Side-chain swaps in an antibody Fv against a PqqD family protein

The target was a PqqD family protein from an Acidobacteriota bacterium.

Target sequence: MCTGPSPMNATLLFEGHTVLRPAPNVVCRRVGGESILVPIRQNVGNLDYVYTLSPVAADVWALLDGRPFDDVVDAICEIYEVDRDTAIADVTALLADLLDVALVSRTD

Starting Fv, numbered sequentially along each chain: VH: EVQLLESGGGLVQPGGSLRLSCAASGFDFDYDASMWVRQAPGKGLEWVSGIYGNSDGTVYADSVKGRFTISRDNSKNTLYLQMNSLRAEDTAVYYCAYGNNPGRPGGGFDIWGQGTMVTVSS VL: DIQMTQSPSTLSASVGDRVTITCRASQSISKLLAWYQQKPGKAPKLLIYKASTLQSGVPSRFSGSGSGTEFTLTISSLQPDDFATYYCQQLLSPLTFGQGTKVEIK

The two are predicted to dock like this:
């Protein structure tokens, strides 16, 4: 249960109102009980990487539908019995990784 | 070629004000995180304030809230720290720092200035 | 605020020694931690980010590990250039530093 103290201030990396979305050329496919992200490129290059998501990461990915960061965290807390501070840290770290490899982009 | 240069330090009496500037060259301040960090003589690093994105997302250490204001003017490629109601405890070298990897939130601050000294003494 | 506690505060070591510095967060910060090196009169230098990723240009004798609340910086074989003060910084919110670990020549 996410029943901890009052919500913390947004991280320096992501404010509560920050919106991240899947990058326009990335699709998510379910293969053998795993979710994978597949970049689709129009240019020549070896960019056929797949990126495997844990079940929690796949849930986060599905929540990137234009909702703000706070709502992503709240939804994760509803799905998993985790305190909100831990969810903020884990969601932040995941989204930072996805930004690093350009699988999501900041749209707010 | 990539540099941050702090300026505006000096000697000031308690209760006084100073404005620090941090000019970037060789890169532009973008919408990634910037911060001010201070270090009192012989002491450790203390985070003072940060700003990310445009100037909408500012945060401050408790020790400076209400007295210091961080801002950034991207057209002048400069980060600022307005320091009011200065106290002896604010005596420190002040550094500015920037995370120069926009795809890496949490990537740390890889660009630092060399610091400007602020001395608050009567 | 998230408090960062480093240990030890001071460490005496010889060239060639394996050095380990620890940093503990008062709550989970996942892997959102950076390590910095600082020499007297100089600005800090980023060594490691995301707990274990080595910054470009940093010698491979430096390594980082940990996640959640417990983190370590290791120097596998101390060199003369490594006598310095080391800081951890959490990058979740706000951006607090540990109090530092000074590595001195024995």
């Amino acid at each position: 249960m996410c029943t901890g103290p009052s919500p913390m201030n947004a991280t320096l990396l992501f404010e509560g109102h920050t919106v991240l979305r899947p990058a326009p050329n990335v699709v998510c496919r379910r293969v053998g009980g795993e979710s994978i992200l597949v970049p689709i490129r129009q240019n020549v290059g070896n960019l056929d990487y797949v990126y495997t998501l844990s079940p929690v990461a796949a849930d986060v990915w599905a929540l990137l539908d234009g909702r703000p960061f706070d709502d992503v965290v709240d939804a994760i807390c509803e799905i998993y019995e985790v305190d909100r501070d831990t969810a903020i840290a884990d969601v932040t770290a995941l989204l930072a990784d996805l930004l690093d490899v350009a699988l999501v982009s900041r749209t707010d | 070629e990539v540099q941050l240069l702090e300026s505006g330090g000096g000697l000031v009496q308690p209760g006084g004000s100073l404005r620090l500037s941090c000019a970037a060259s060789g890169f532009d301040f973008d919408y990634d995180a910037s911060m001010w960090v201070r270090q009192a003589p012989g002491k450790g690093l203390e985070w003072v304030s940060g700003i990310y994105g445009n100037s909408d997302g500012t945060v401050y250490a408790d020790s400076v809230k209400g007295r210091f204001t961080i801002s950034r003017d991207n057209s002048k490629n400069t980060l600022y720290l307005q320091m009011n109601s200065l106290r002896a405890e604010d005596t420190a070298v002040y550094y500015c720092a920037y995370g120069n990897n926009p795809g890496r939130p949490g990537g740390g601050f890889d660009i630092w200035g060399q610091g400007t000294m602020v001395t608050v003494s009567s | 605020d998230i408090q960062m506690t480093q240990s030890p505060s001071t460490l005496s070591a010889s060239v060639g020694d394996r050095v380990t510095i620890t940093c503990r967060a008062s709550q989970s910060i996942s892997k959102l931690l950076a390590w910095y090196q600082q020499k007297p009169g100089k600005a800090p230098k980023l060594l490691i980010y995301k707990a274990s990723t080595l910054q470009s240009g940093v010698p491979s004798r430096f390594s980082g590990s940990g996640s959640g609340t417990e983190f370590t910086l290791t120097i596998s074989s101390l060199q003369p250039d490594d006598f310095a003060t080391y800081y951890c910084q959490q990058l979740l919110s706000p951006l607090t530093f540990g109090q530092g670990t000074k590595v001195e020549i024995k």

All structures and binding outcomes here are predictions, with no experimental measurement behind them.

The first design combined H:G50Y, H:P105V and L:L92T (H: and L: mark the heavy and light chains; target residues have no prefix). H:G50 grazed L12, and H:P105 rested on L13, A96 and L99. L:L92, in CDR-L3, packed against T11, A89 and T92 and shared a backbone hydrogen bond with L12. The modelled interface deteriorated sharply, and the starting Fv remained the running best. No reliable pose emerged. Threonine may have been too short and polar to replace leucine, but any of the swaps could have been responsible.

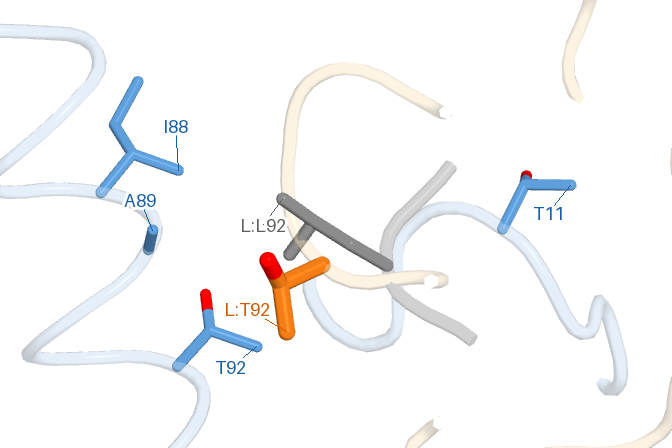
L:L92T beside T11, I88, A89 and T92, with the old side chain gray, the new one orange and target residues blue. In every panel, a dashed line is a polar contact in that particular model; the text follows the consensus of the predictions, so the two can differ.

Next came L:S28L, L:S30H and L:K50F. In CDR-L1, L:S28 brushed T86 and A89 and L:S30 sat against A89, while L:K50 in CDR-L2 formed a salt bridge with D97. The predicted effect was strongly negative, with no dependable placement of the Fv. Phenylalanine cannot pair with a carboxylate, and larger residues may have crowded the helix at A89; these possible costs were not separated.

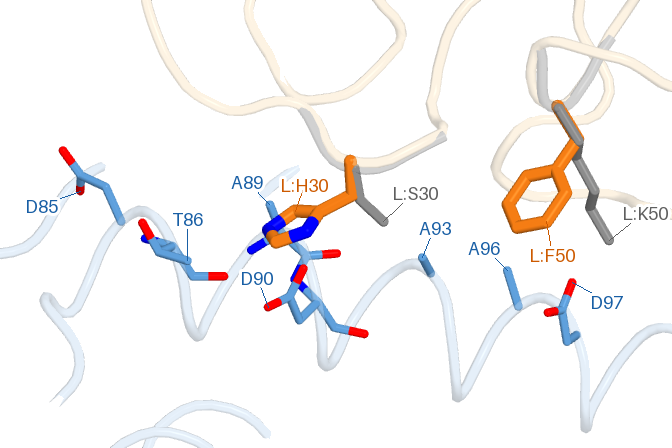
L:S30H and L:K50F laid onto the earlier pose, near T86, A89 and D97.

The third design paired H:G57R with H:N101L. H:G57, in CDR-H2, had only a marginal contact with E15, and H:N101, in CDR-H3, had no steady partner. The modelled interface improved, making this the running best. H:R57 packed on E15, formed a salt bridge with it and hydrogen-bonded to the backbone of T11 and L12. H:L101 made no consistent contact, and H:A33 lost its packing on L12. Arginine's reach and multiple donors suit an acidic loop with exposed carbonyls, so it was the likelier contributor, although it was not tested alone.

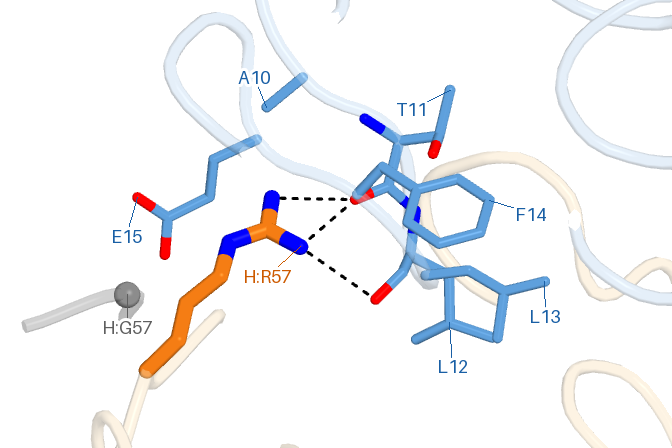
H:G57R beside the target stretch from A10 to E15.

H:G103R and H:G106P then replaced two CDR-H3 glycines. H:G103 lightly touched L99 and D100, whereas H:G106 had no lasting contact. The predicted effect was large and negative, and the pose became uncertain. An arginine near D100 looks attractive, but glycine permits backbone angles that other residues resist, so either swap may have distorted the loop.

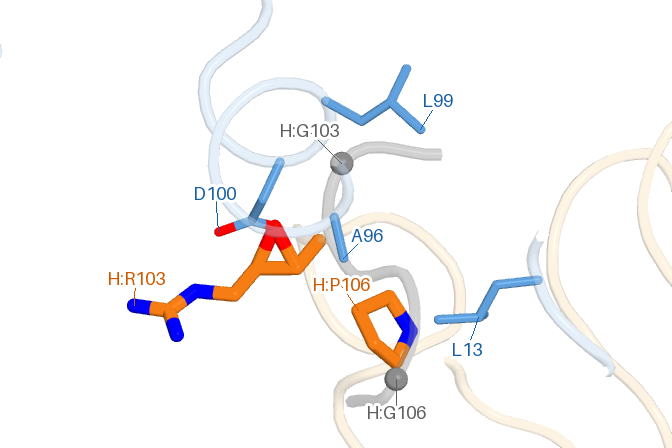
H:G103R and H:G106P with L13, A96, L99 and D100.

L:S30M was a single swap at the serine lying against A89. The modelled interface deteriorated badly, and no trustworthy pose was found. The likely reason was lack of room: a small residue facing a helical alanine lets the two backbones approach closely, and a long methionine could prevent that.

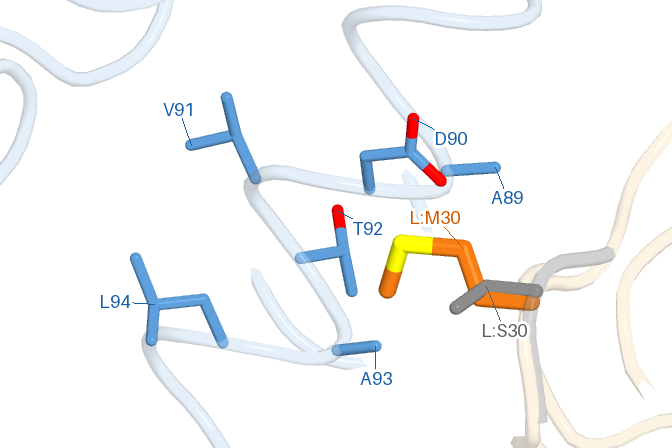
L:S30M laid onto the earlier pose, beside the helix from A89 to L94.

The following design carried H:Y52W and L:I29Y. H:Y52, in CDR-H2, now packed only on L12, and L:I29 grazed A89. A strongly negative predicted effect followed, with no credible docking arrangement. Both swaps added bulk, which might have obstructed L12 or disturbed the shape of CDR-L1.

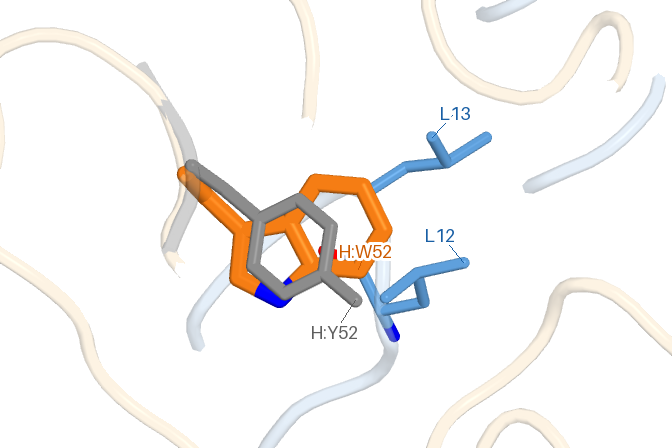
H:Y52W laid onto the earlier pose, with L12 and L13.

L:L92Y changed only the leucine that lay against T11, A89 and T92 and bonded through its backbone to L12. The modelled interface deteriorated greatly. There was no reliable pose to inspect, but a long, rigid aromatic side chain probably fitted poorly where the target's loop met its helix.

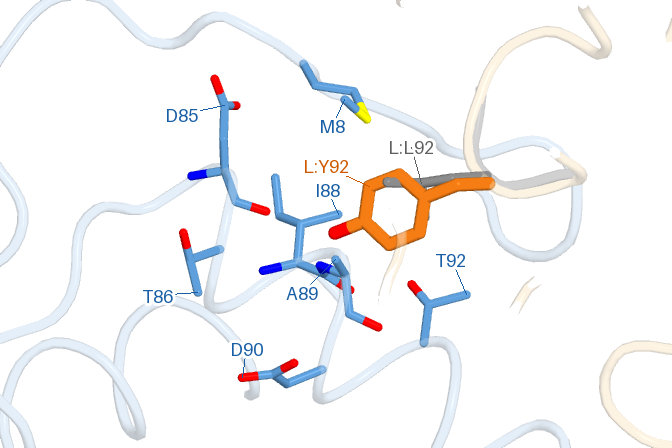
L:L92Y laid onto the earlier pose, near M8, I88, A89 and T92.

H:Y52V put a small branched residue in place of the tyrosine packing on L12. The predicted effect was positive, and the swap joined the running best. Valine still packed on L12, so the ring and hydroxyl were dispensable here. The contacts alone did not explain the gain, though a compact side chain may have let neighbouring residues settle more closely around the target loop.

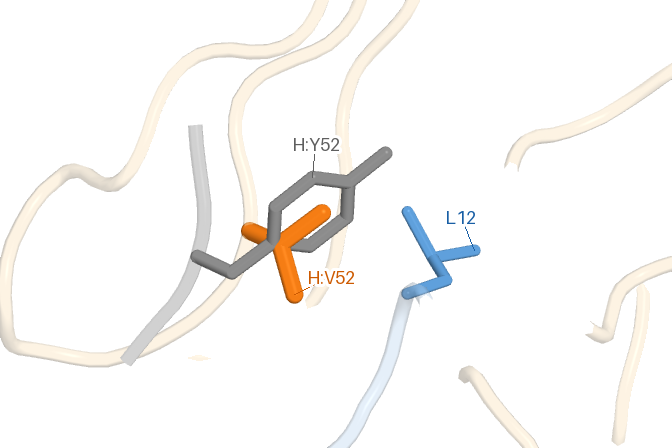
H:Y52V next to L12.

L:P94I altered a CDR-L3 proline at the fringe of L12. The modelled interface was essentially unchanged in quality, and the running best kept its proline. Isoleucine found no steady partner, and L:Q27 lost its packing on D85. Extra hydrophobic surface apparently offered little when it did not engage the target.

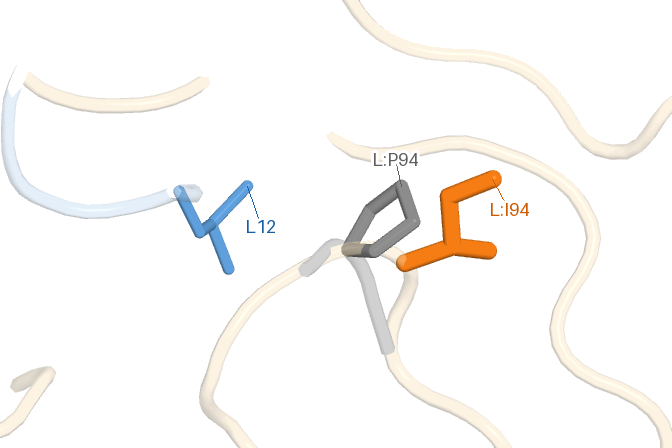
L:P94I next to L12.

L:S30M was then tried on the running best containing H:V52, where the serine still rested on A89. Once more the predicted effect was severely negative, without a convincing pose. Seeing this in two backgrounds strengthened the inference that space beside A89 was limited.

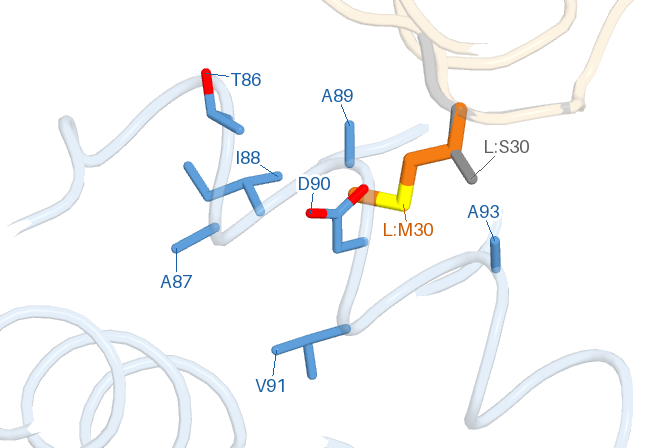
L:S30M laid onto the earlier pose, near T86, A89, D90 and A93.

Another design combined H:R57T, H:L101N and H:R104K. H:R57 held E15 and the backbone of T11 and L12, and also packed on L12. H:L101 by now lay against L12 and L13, while H:R104 only skimmed D100. The modelled interface deteriorated. Threonine packed on and hydrogen-bonded to E15, but the salt bridge and backbone bonds were gone. H:N101 had no steady contact, and L:S28 slipped off T86. H:K104 gained packing and a backbone hydrogen bond with D100, and H:A33 regained L12, but these evidently did not offset the weaker grip on the target loop.

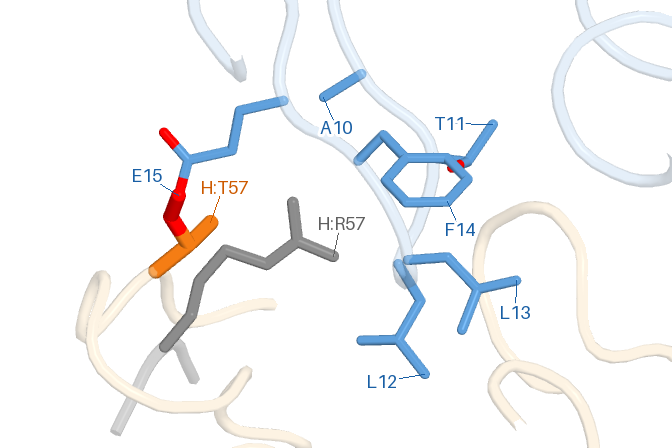
H:R57T beside the target stretch from A10 to E15.

H:R57T and H:R104K were next combined with H:G103K. The arginines began with the same contacts as before, and H:G103 shared a backbone-to-backbone hydrogen bond with D100. This time the predicted effect was heavily negative. H:T57 again kept only its E15 packing and hydrogen bond, and both lysines merely brushed D100. H:P105 gained packing on A96 and L99, while L:S28 lost T86. Losing the glycine's bond may have compounded the loss of H:R57; positive charge near an aspartate did not guarantee a salt bridge.

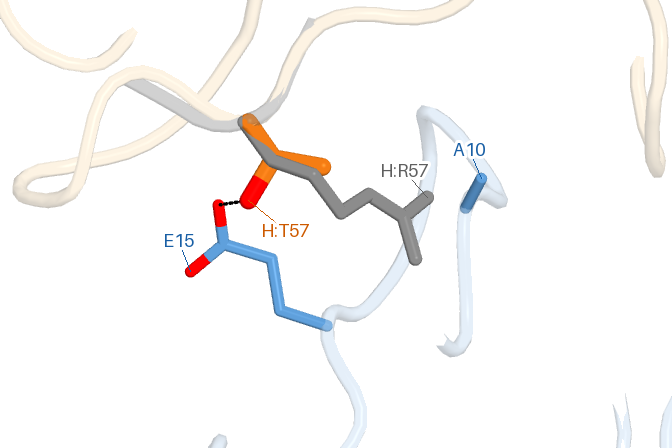
H:R57T with A10 and E15, the old binder laid onto the new pose.

H:P102S, L:L92V and L:P94V were made together. H:P102 lightly contacted L13 and A96, L:P94 grazed L12, and L:L92 had its usual contacts with T11, L12, A89 and T92. The modelled interface deteriorated steeply, leaving no dependable pose. Valine may have underfilled the leucine's site, although removing two prolines could also have loosened the loops.

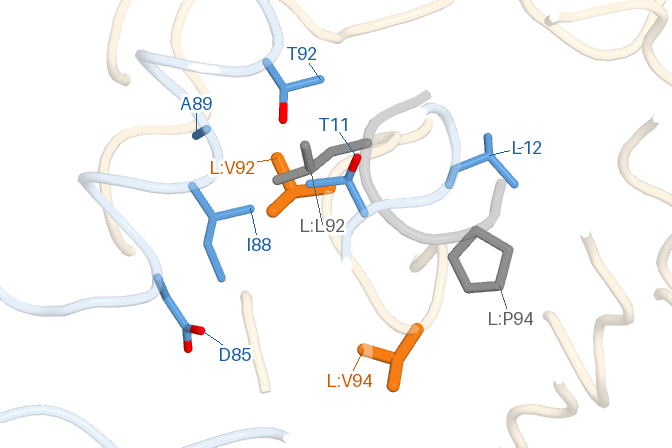
L:L92V and L:P94V near T11, L12, A89 and T92.

H:P105N replaced a CDR-H3 proline that at this stage only just reached D100. The predicted effect was positive, and this became the running best. Asparagine likewise made only slight contact with D100, and H:L101 lost its packing on L13, so the contacts gave no clear explanation. Replacing proline frees a backbone NH and relaxes the chain, which may have helped the loop.

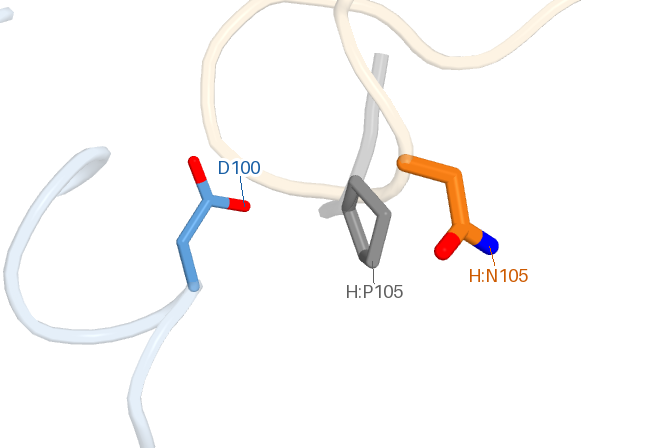
H:P105N next to D100.

The next design introduced H:D28T and H:F29I in CDR-H1 and H:N100L in CDR-H3. None of the original residues had a steady target contact. The modelled interface improved, and all three swaps entered the running best. The new residues made no steady contact either. However, H:P102 now packed on L13, H:G103 made a backbone hydrogen bond to D100, and H:N105 bonded to the backbone of D100, while L:S93 lost a bond to the backbone of A10. The benefit was probably indirect, through the positioning of CDR-H3, and could not be assigned to one swap.

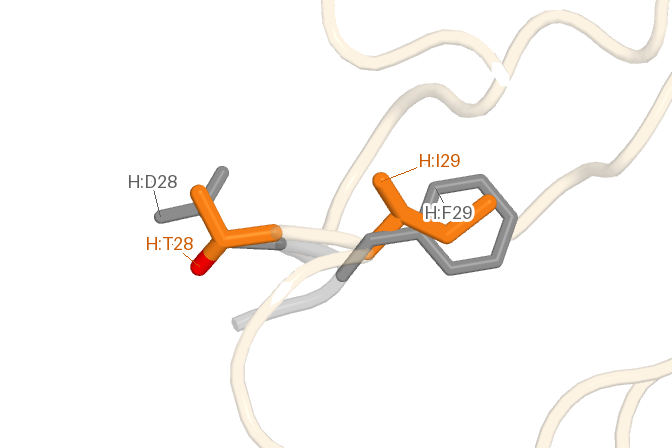
H:D28T and H:F29I, with no target residue close enough to be drawn.

L:L92K placed a lysine at the position packing on T11, A89 and T92 and bonding to the backbone of L12. The predicted effect was very negative, and the Fv had no well-defined pose. Lysine lacks leucine's branched shape, and its charge would probably be costly among these uncharged neighbours.

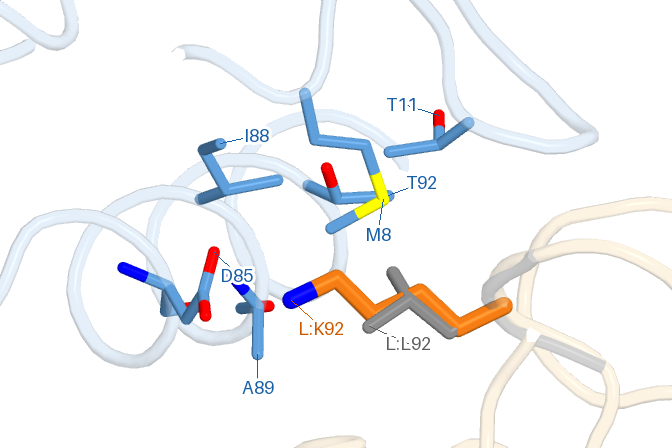
L:L92K laid onto the earlier pose, near T11, I88, A89 and T92.

H:V52L was then paired with L:L92A. The valine packed on L12, and the leucine still occupied its site among T11, A89 and T92. The modelled interface deteriorated markedly, and the pose shifted. H:L52 kept its contact with L12. L:A92 preserved the backbone bond to L12 but lost the leucine's packing, and H:N105 lost its bond to the backbone of D100. This suggested that the backbone bond was insufficient without the side chain, though H:V52L may have contributed.

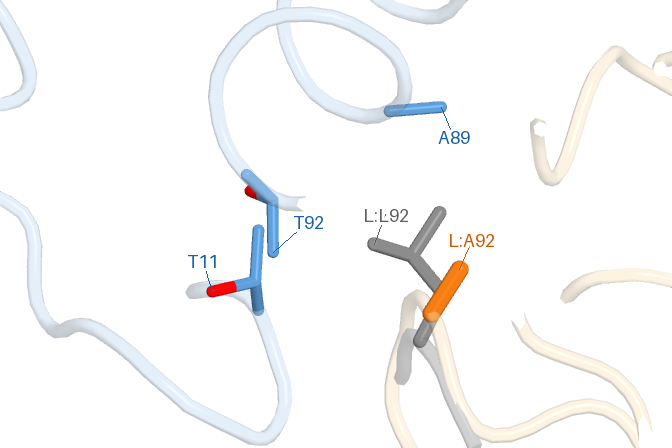
L:L92A with T11, A89 and T92.

The best design overall carried H:D28T, H:F29I, H:Y52V, H:G57R, H:N100L, H:N101L and H:P105N, with the light chain unchanged. Its modelled interface was confidently placed and greatly improved over the start.

Final sequence: VH: EVQLLESGGGLVQPGGSLRLSCAASGFTIDYDASMWVRQAPGKGLEWVSGIVGNSDRTVYADSVKGRFTISRDNSKNTLYLQMNSLRAEDTAVYYCAYGLLPGRNGGGFDIWGQGTMVTVSS VL: DIQMTQSPSTLSASVGDRVTITCRASQSISKLLAWYQQKPGKAPKLLIYKASTLQSGVPSRFSGSGSGTEFTLTISSLQPDDFATYYCQQLLSPLTFGQGTKVEIK

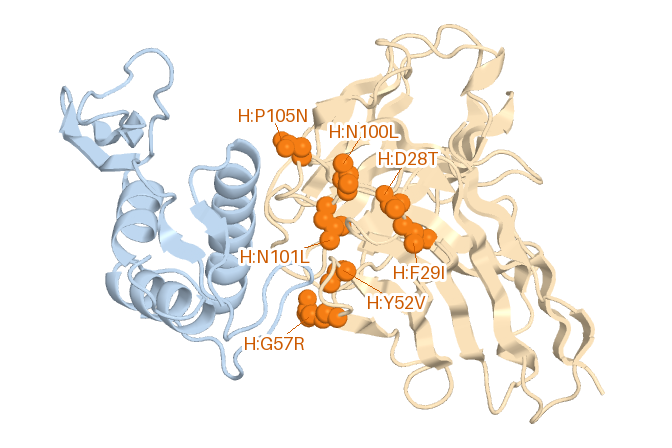
The final complex, with the target pale blue, the binder pale orange and side chains that differ from the start as orange spheres.

For this target, the predictions favored holding the T11 to E15 loop and the helical face from D85 to D100 together. Leucine at L:92 joined the two regions, and every design replacing it fared much worse, with tyrosine and lysine each tested alone. Around L12 and L13, the preferred surface was aliphatic, supplied by H:V52, H:L101, H:P102 and L:L95. At H:57, the favored designs had arginine, able to reach both E15 and the loop backbone.

Along the helix, the predictions favored a small residue at L:30 against A89, with L:L32 packing on A93. The lysines L:K31 and L:K50 paired with D97, the latter also with D100. CDR-H3 held D100 through hydrogen bonds involving backbone atoms, using H:G103, H:R104 and H:N105. The changes to avoid, by these predictions, were added bulk at L:30 and aromatic, charged or probably shorter residues at L:92. Replacing H:R57, H:G103 or L:K50 also looked unfavorable, though that evidence came only from combined swaps.